Stepwise mutation of a nanobody against a TetR family regulator

The target was a bacterial transcriptional regulator of the TetR family.

Target sequence: MSPRTRIIDAAKTVFRRQGFRRSSIEQAAEAAGLTRQALYHHFKSKEALFRAVIERFYEDAFAAETAAAAAAEKAGGSLPDVIVAAVTAKLGQLAESLDGSPHVEELFSEHLAQARDLYQKYSAAHGEQLAATIARICRKQGLTLSAGMTPRDLARCVEMTINGTKSAYPAMQPAAAFLRDLEIMLRTFVAGAVSPAKPRAAKPKPAKKSTNKPVKKSTRKHLGDRK

Starting nanobody, numbered sequentially like the target rather than by an antibody scheme: QVQLVESGGGVVQPGRSLRLSCAASGFIFSLNKMGWYRQAPGKQRELVASIFPPSNLAYYADSVKGRFTISRDNSKNTMYLQMNSLKPEDTAVYYCAKISLRNGGDTPSVWGQGTQVTVSS

Structure prediction before any mutation:
Amino acid sequence: MSPRTRIIDAAKTVFRRQGFRRSSIEQAAEAAGLTRQALYHHFKSKEALFRAVIERFYEDAFAAETAAAAAAEKAGGSLPDVIVAAVTAKLGQLAESLDGSPHVEELFSEHLAQARDLYQKYSAAHGEQLAATIARICRKQGLTLSAGMTPRDLARCVEMTINGTKSAYPAMQPAAAFLRDLEIMLRTFVAGAVSPAKPRAAKPKPAKKSTNKPVKKSTRKHLGDRK
Amino acid sequence: QVQLVESGGGVVQPGRSLRLSCAASGFIFSLNKMGWYRQAPGKQRELVASIFPPSNLAYYADSVKGRFTISRDNSKNTMYLQMNSLKPEDTAVYYCAKISLRNGGDTPSVWGQGTQVTVSS
């Protein structure tokens, strides 16, 4: 394990236990088994160290979500199954990072103050990946998105559903109730957003391809602006 | 402290059934992927079945499909493995595991102590 990784892991524990305001570089160095000077070689401030902890969290959450989506698809999951698995894995990373901290509100507030650009970067990457997954599953399973919706539109709706459920359950508590309601809403909404693709009358050209055409963002209907 | 405790193992005749249980504590059970692994004497530990949180979406090894059913009860923090039509080749120590979805795949992060299943005449 690299010194940088060891410092970040130690700092994560210190911030979780004490919150941002009461944490110090000295405490992170002690927890990592390093001198203050050795830690300062890697991170010039508490703010820089906190930002690195947040970046590591986003990287871990993104990797977990990606892996869960792929695993659920390999298991033969429906589109709702894949989305619920991916979202649950992401939320599991958040739950582990906080590990019952009494400082959740301060840490959330500070992460937006110190790391808004990281939030924006990883939110965009998440949206792109989820949209790609939705598109692939729709093609593979012969599904069409409703109301002129694109895969990116559905991915955005999933994120809005998560945020809406968080409003009803501050700090995602109680976790069991939060997750139960979130799963119900995601499954209901996603199932309602897809339908079996209608067969086309046109034949394949001279190349005999048994292909399901990619499920596109829109149906053949002219649907109103739901975006 | 994360703890996983298996129960329900035993000695049975071929064709019979057993139900394994895994009681979990020390983590948010409903947010975590769980699995059953087994290790026969002289063999590597292998995945038998896994179950996705929070629902019952499941993956099965080819050797057990149609015979084994994994399930979970989030209200009791308990995972189950119903093993029907048991064969001598199912003889192994069965382990409950908490599965981490990191590093490009499924990695068991915490193991139970194991419960012996023996299928013989």

Every structure and outcome described here was computed, and none was confirmed by experiment.

In step 1, predicted binding affinity following Phe52→Val and Pro54→Lys in the binder's CDR2 turned out far lower than for the starting design. Phe52 had rested against target Ala71, Ala72 and Ala75, and Pro54 against target Val84, Thr88 and Glu183, all on helices. The variant could not be placed reliably, so its contacts were unknown. Valine has less reach than phenylalanine, and lysine replaces a compact ring with a long, charged chain, so either mutation could have been responsible. The starting design remained the current lead.

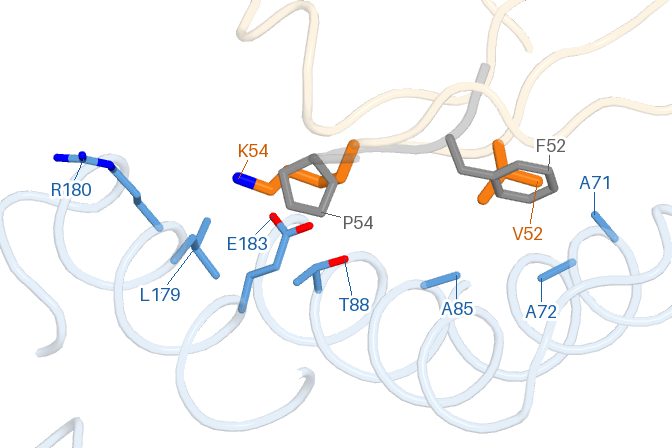
Phe52→Val and Pro54→Lys near target Ala71, Ala72, Thr88 and Glu183, with old side chains in gray, new ones in orange and target residues in blue. Throughout, dashed lines are the polar contacts of just the one model drawn; the text counts only contacts that most of the models share.

In step 2, the Phe52→Asn and Leu101→Arg mutations were predicted to hurt binding severely. Binder Leu101, in CDR3, had lain against target Ala68, a helical turn from the alanines under Phe52. No dependable complex emerged for the variant. Alanine side chains offer no hydrogen bonds or charges, so polar replacements were plausibly a poor match, although this step could not separate the two mutations.

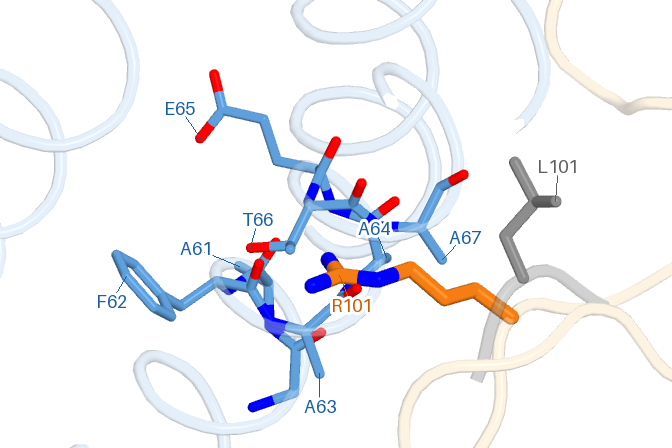
Leu101→Arg, with the variant laid onto the earlier design's pose, beside target Asp60 through Ala67.

Step 3 put Pro53→Ala on the binder, and modelled binding went far down against the current lead. This CDR2 proline had sat against target Thr88, and without it the nanobody had no well-defined placement. Proline restricts the backbone as well as supplying a nonpolar ring, so the mutation may have cost both a contact and the shape of the loop.

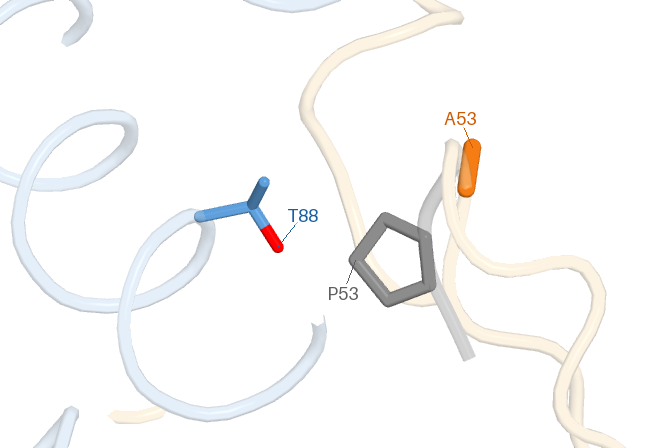
Pro53→Ala beside target Thr88.

The bottom line on Ser30→Arg, in step 4, was much poorer predicted binding. Binder Ser30, in CDR1, had only grazed target Ala176 and Leu179. The variant's position on the target was uncertain, but a bulky, charged side chain may have been hard to accommodate beside these nonpolar residues. A position that makes little contact is not necessarily free to change.

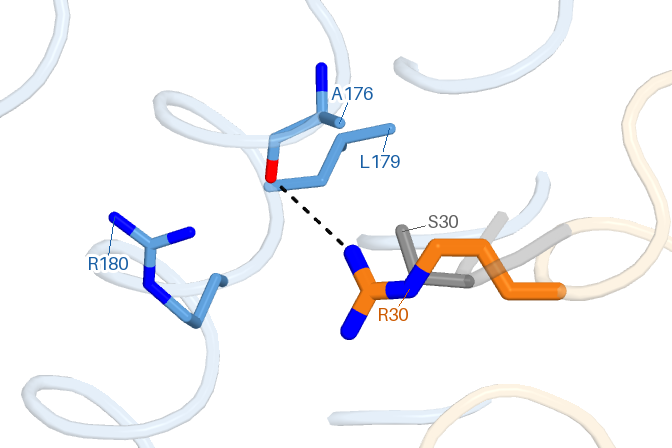
Ser30→Arg near target Ala176, Leu179 and Arg180.

In step 5, computed affinity following Phe52→Leu and Pro54→Thr came out far lower. The original binder residues had covered the target's alanine patch around Ala72 and the surface formed by Val84, Thr88 and Glu183. Leucine kept position 52 hydrophobic and threonine kept position 54 small, yet the pair gave no trustworthy binding arrangement. This result alone could not apportion the loss.

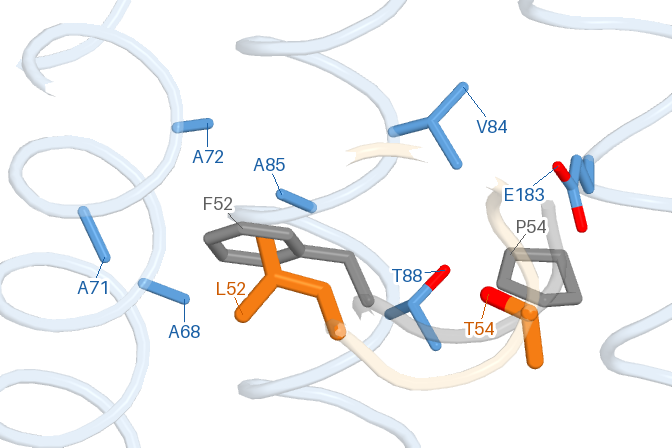
Phe52→Leu and Pro54→Thr among target Ala71, Ala72, Val84, Thr88 and Glu183.

In step 6, the Pro54→Thr mutation alone was predicted to hurt binding. Thr54 still met target Glu183 but gave up proline's contacts with Val84 and Thr88. Its neighbours were affected too: binder Pro53 came away from target Thr88, and binder Phe52 exchanged target Ala75 for Ala85. Pro54 therefore appeared to help seat the surrounding loop. The loss was smaller than in step 5, suggesting that Leu52 had added to the damage in that pairing.

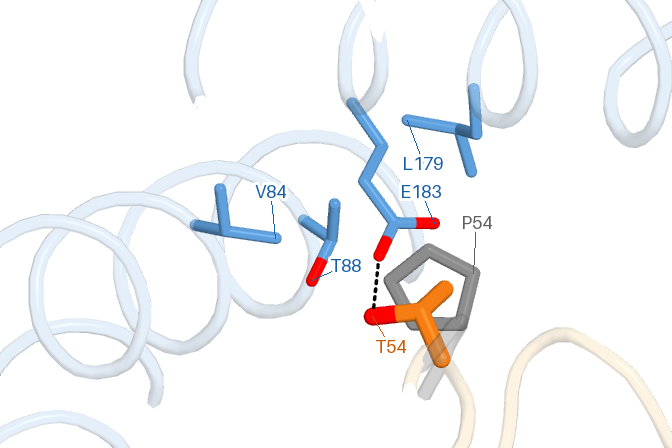
Pro54→Thr with target Val84, Thr88, Leu179 and Glu183.

Step 7 put Phe52→Asn alone on the binder, and predicted binding fell far below that of the current lead. The ring that had covered target Ala71, Ala72 and Ala75 became a short polar amide, and the complex could no longer be modelled with confidence. This mutation was thus sufficient for a loss like that in step 2, probably because methyl groups cannot compensate an amide for the water it sheds on burial.

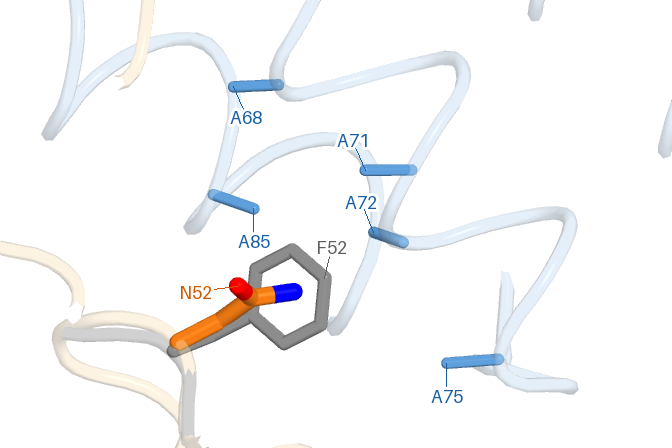
Phe52→Asn, with the variant laid onto the earlier design's pose, near target Ala68, Ala71, Ala72, Ala75 and Ala85.

For Pro53→Gln with Pro54→Lys, in step 8, the bottom line was much poorer modelled binding. The binder's adjacent prolines had together fitted against target Val84, Thr88 and Glu183. Lysine could in principle have paired with that glutamate, but there was no reliable structure to support the idea. Long polar side chains and a looser backbone probably suited this surface less well than the rigid rings. The starting design was still the current lead.

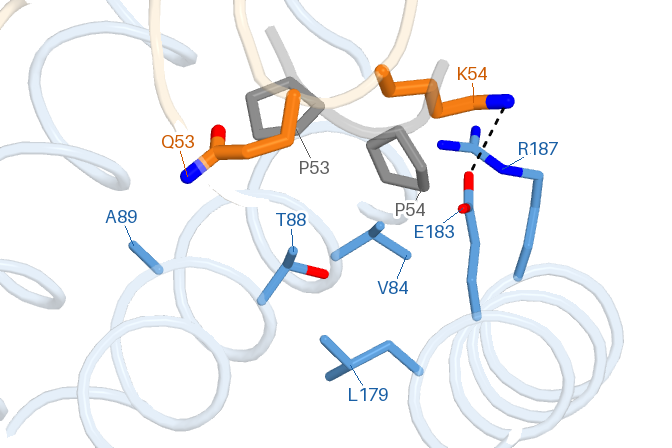
Pro53→Gln and Pro54→Lys near target Val84, Thr88, Glu183 and Arg187.

In step 9, predicted affinity following Asp106→Glu in the binder's CDR3 turned out higher. Aspartate had brushed target Ala71, while glutamate, with the same charge and an extra methylene, lightly reached Ala67 as well. Elsewhere, binder Phe52 gained contact with target Ala85, and binder Leu101 with target Ala64. Since Glu106 itself made only marginal contact, the benefit may have come from a small adjustment in how the loops sat. This variant became the current lead.

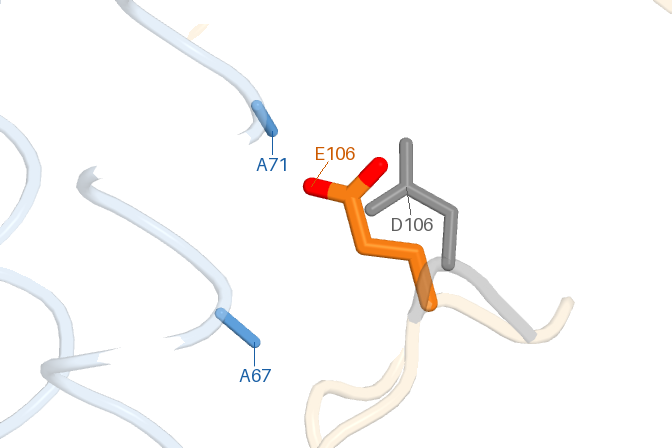
Asp106→Glu beside target Ala67 and Ala71.

In step 10, the Leu57→Arg and Glu106→Gly mutations hurt computed binding badly. In the current lead, CDR2 residue Leu57 lay across target Ala72, Ala75, Gly77 and Asp81, where a helix gives way to a loop. The variant found no convincing placement, even with Asp81 as a possible partner for arginine. Adding charge over a mostly nonpolar patch and removing the side chain at position 106 were both plausible causes, and neither mutation was kept.

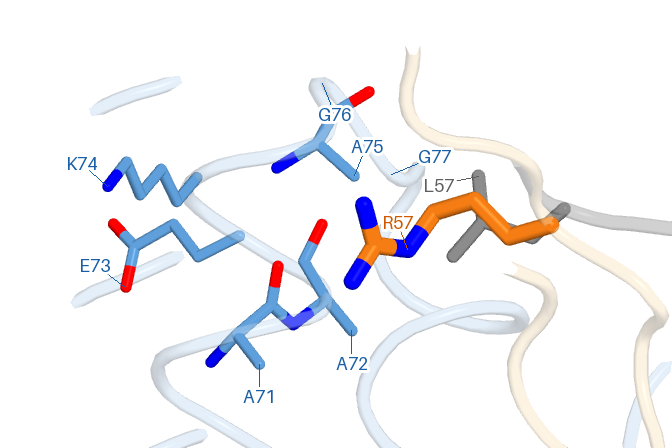
Leu57→Arg, with the variant laid onto the earlier design's pose, beside target Ala71 through Gly77.

Step 11 put Pro53→Gln on the binder, and expected binding dropped steeply against the current lead. Where proline had pressed against target Thr88, glutamine only skimmed Thr88 and Leu179. Binder Phe52 also lost target Ala71 and Ala75, and binder Pro54 lost Thr88. Both a small nonpolar residue and a longer polar one had now fared badly at position 53, which pointed to proline's ring and backbone geometry as the important features.

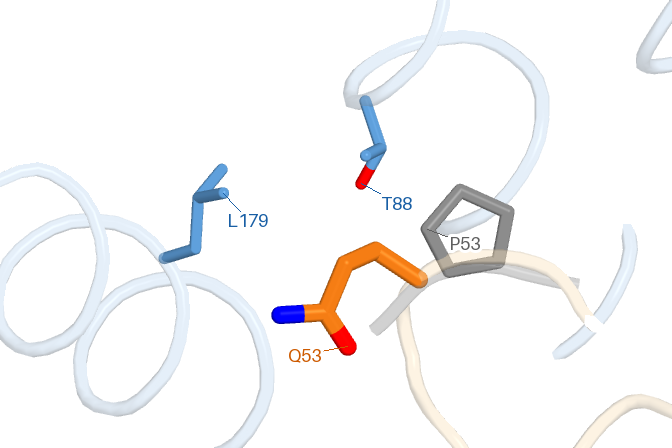
Pro53→Gln near target Thr88 and Leu179.

The bottom line on Leu31→Phe with Phe52→Leu, in step 12, was improved predicted binding. In the binder's CDR1, Leu31 had contacted target Gly92 and Leu179. Phe31 kept those and extended to Leu91, Ala95, Met172, Ala175 and Phe178, a hydrophobic surface well suited to an aromatic ring. Nearby, binder Ile28 gained target Ala95 and Asp99, and binder Ser30 gained target Ala175. Leu52 retained target Ala71 and Ala72 but let go of Ala75 and Ala85. The contacts suggested that broader CDR1 packing outweighed a smaller CDR2 footprint, but neither mutation was tested alone, so the gain belonged to the pair. Both joined Glu106 in the current lead.

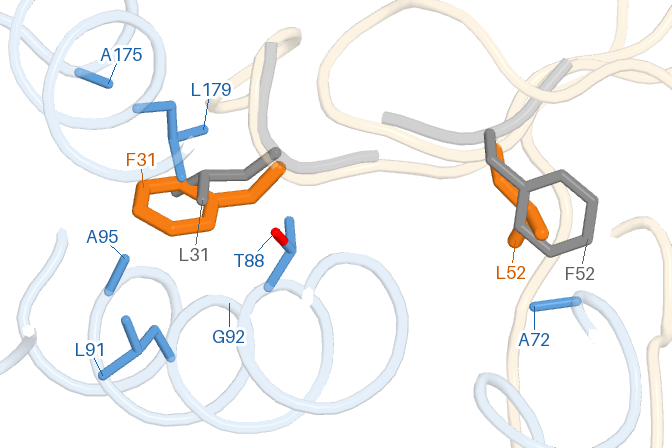
Leu31→Phe and Phe52→Leu among target Ala72, Leu91, Gly92, Ala95, Ala175 and Leu179.

In step 13, modelled affinity following Gly105→Glu was essentially unchanged. This CDR3 glycine had made only glancing contact with target Ala67, and glutamate found no consistent partner, perhaps because it faced the solvent. Binder Leu101 picked up target Ala63 without any clear benefit. The current lead kept Gly105.

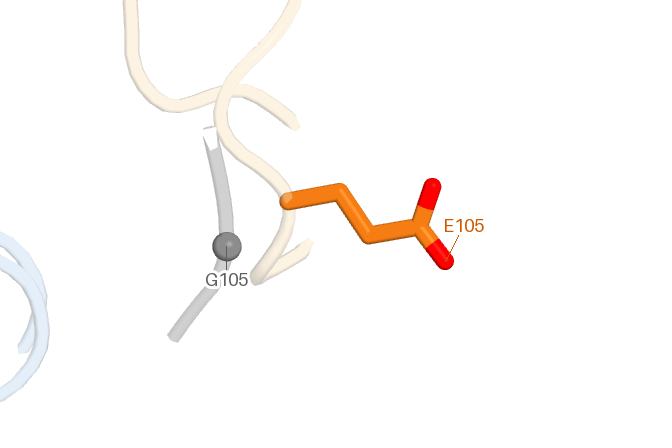
Gly105→Glu, with no target residue close enough to be drawn.

In step 14, the Ser30→Arg mutation, now made next to Phe31, was predicted to hurt binding. Serine had rested on target Ala175, whereas arginine lay against Ala176 and Leu179. Binder Phe31 lost target Ala175 and Phe178, and binder Ser55 lost the hydrogen bond it made to target Glu183 in the current lead. Arginine seemed to make room for itself at the expense of other interactions. The penalty was milder than in step 4, but both backgrounds favored serine, which stayed.

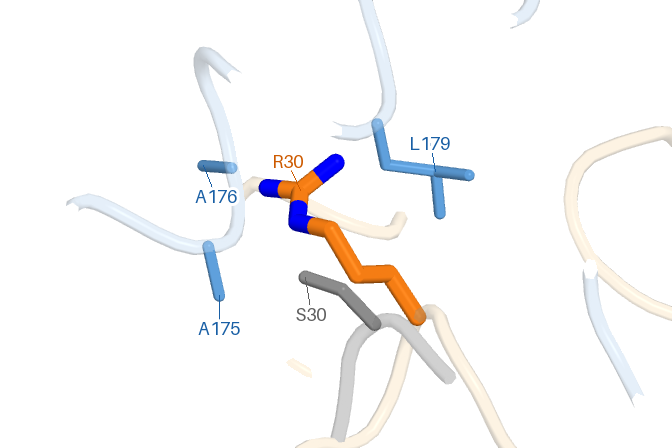
Ser30→Arg beside target Ala175, Ala176 and Leu179.

Step 15 put Asn103→Ser on the binder, and computed binding went up against the current lead. The CDR3 asparagine had made no lasting contact with the target, and serine only just reached target Ala63. So faint a contact did not explain the improvement. Ser103 was carried forward with Phe31, Leu52 and Glu106.

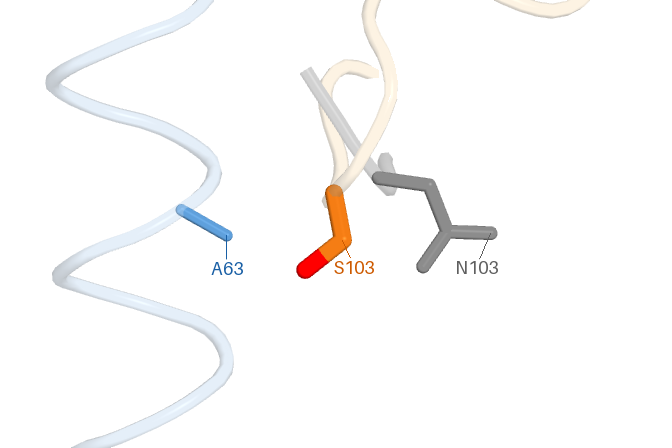
Asn103→Ser near target Ala63.

For Leu101→Ala, in step 16, the bottom line was poorer predicted binding. Binder Leu101 had covered target Ala67 and Ala68, while alanine met Ala64 instead. Binder Glu106 settled more closely on target Ala67, but this did not make up the difference. Because the target's side chains here are so short, the binder probably had to supply the nonpolar bulk. Leu101 was retained.

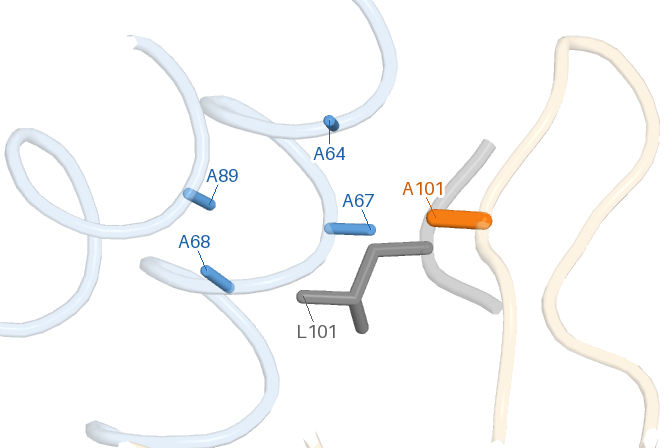
Leu101→Ala with target Ala64, Ala67, Ala68 and Ala89.

In step 17, expected affinity following Leu57→Lys and Tyr59→Arg in CDR2 turned out lower. Lys57 kept target Ala75, Gly77 and Asp81 but lost Ala72. Arg59 lay against target Lys74 and Ala75 as tyrosine had, but brought a positive charge close to that of Lys74. Binder Asn56 moved against target Asp81 and gained hydrogen bonds to its backbone and to target Arg187, while binder Ser55 lost its bond to target Glu183. Charge repulsion and the lost interactions may have outweighed the new bonds, although the two mutations were not separated. Neither was kept.

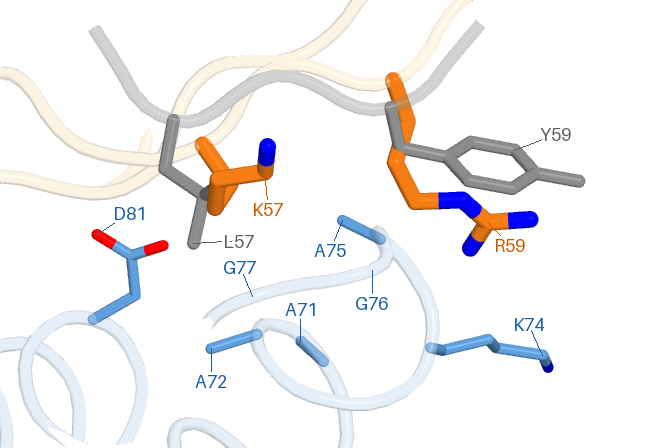
Leu57→Lys and Tyr59→Arg near target Ala72, Lys74, Ala75, Gly77 and Asp81.

The best design overall was the lead from step 15, carrying Leu31→Phe, Phe52→Leu, Asn103→Ser and Asp106→Glu. Its predicted binding was far better than that of the starting design, and its interface was modelled with confidence.

Final sequence: QVQLVESGGGVVQPGRSLRLSCAASGFIFSFNKMGWYRQAPGKQRELVASILPPSNLAYYADSVKGRFTISRDNSKNTMYLQMNSLKPEDTAVYYCAKISLRSGGETPSVWGQGTQVTVSS

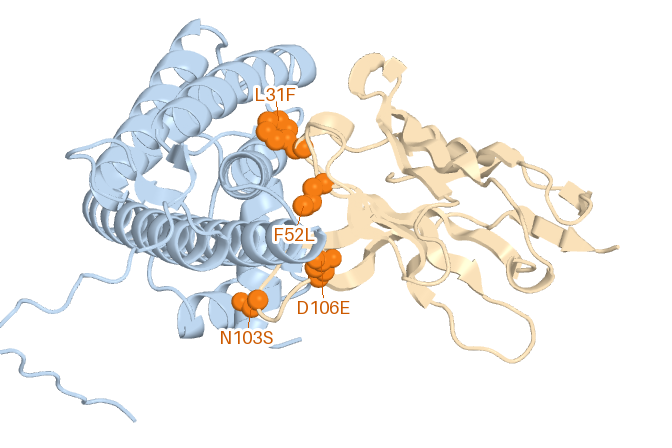
The whole final complex, with the target in pale blue, the binder in pale orange and the side chains that differ from the start as orange spheres.

Taken together, the predictions favored a binder that laid nonpolar side chains over this target's alanine-rich helices. In CDR1, the best design placed an aromatic Phe31 against the hydrophobic surface around target Leu91, Met172, Phe178 and Leu179, supported by Ile28 and a small Ser30. In CDR2, they favored the rigid Pro53 and Pro54 at target Thr88 and a sizeable hydrophobic residue at position 52 over target Ala71 and Ala72, with leucine doing well alongside Phe31 but poorly alongside Thr54. Binder Ser55 supplied hydrogen bonds to target Glu183 and Arg187, while the uncharged Leu57 and Tyr59 covered the area around target Ala75. In CDR3, the preference was for leucine's bulk at position 101, with serine at 103 and glutamate at 106 on the fringe of the interface.

The predictions argued against replacing either CDR2 proline, putting a polar residue such as asparagine at binder position 52, placing arginine at 30 or shrinking Leu101 to alanine. Positive charges at binder positions 54, 57, 59 and 101 also accompanied weaker predicted binding, although each was tried only together with another mutation.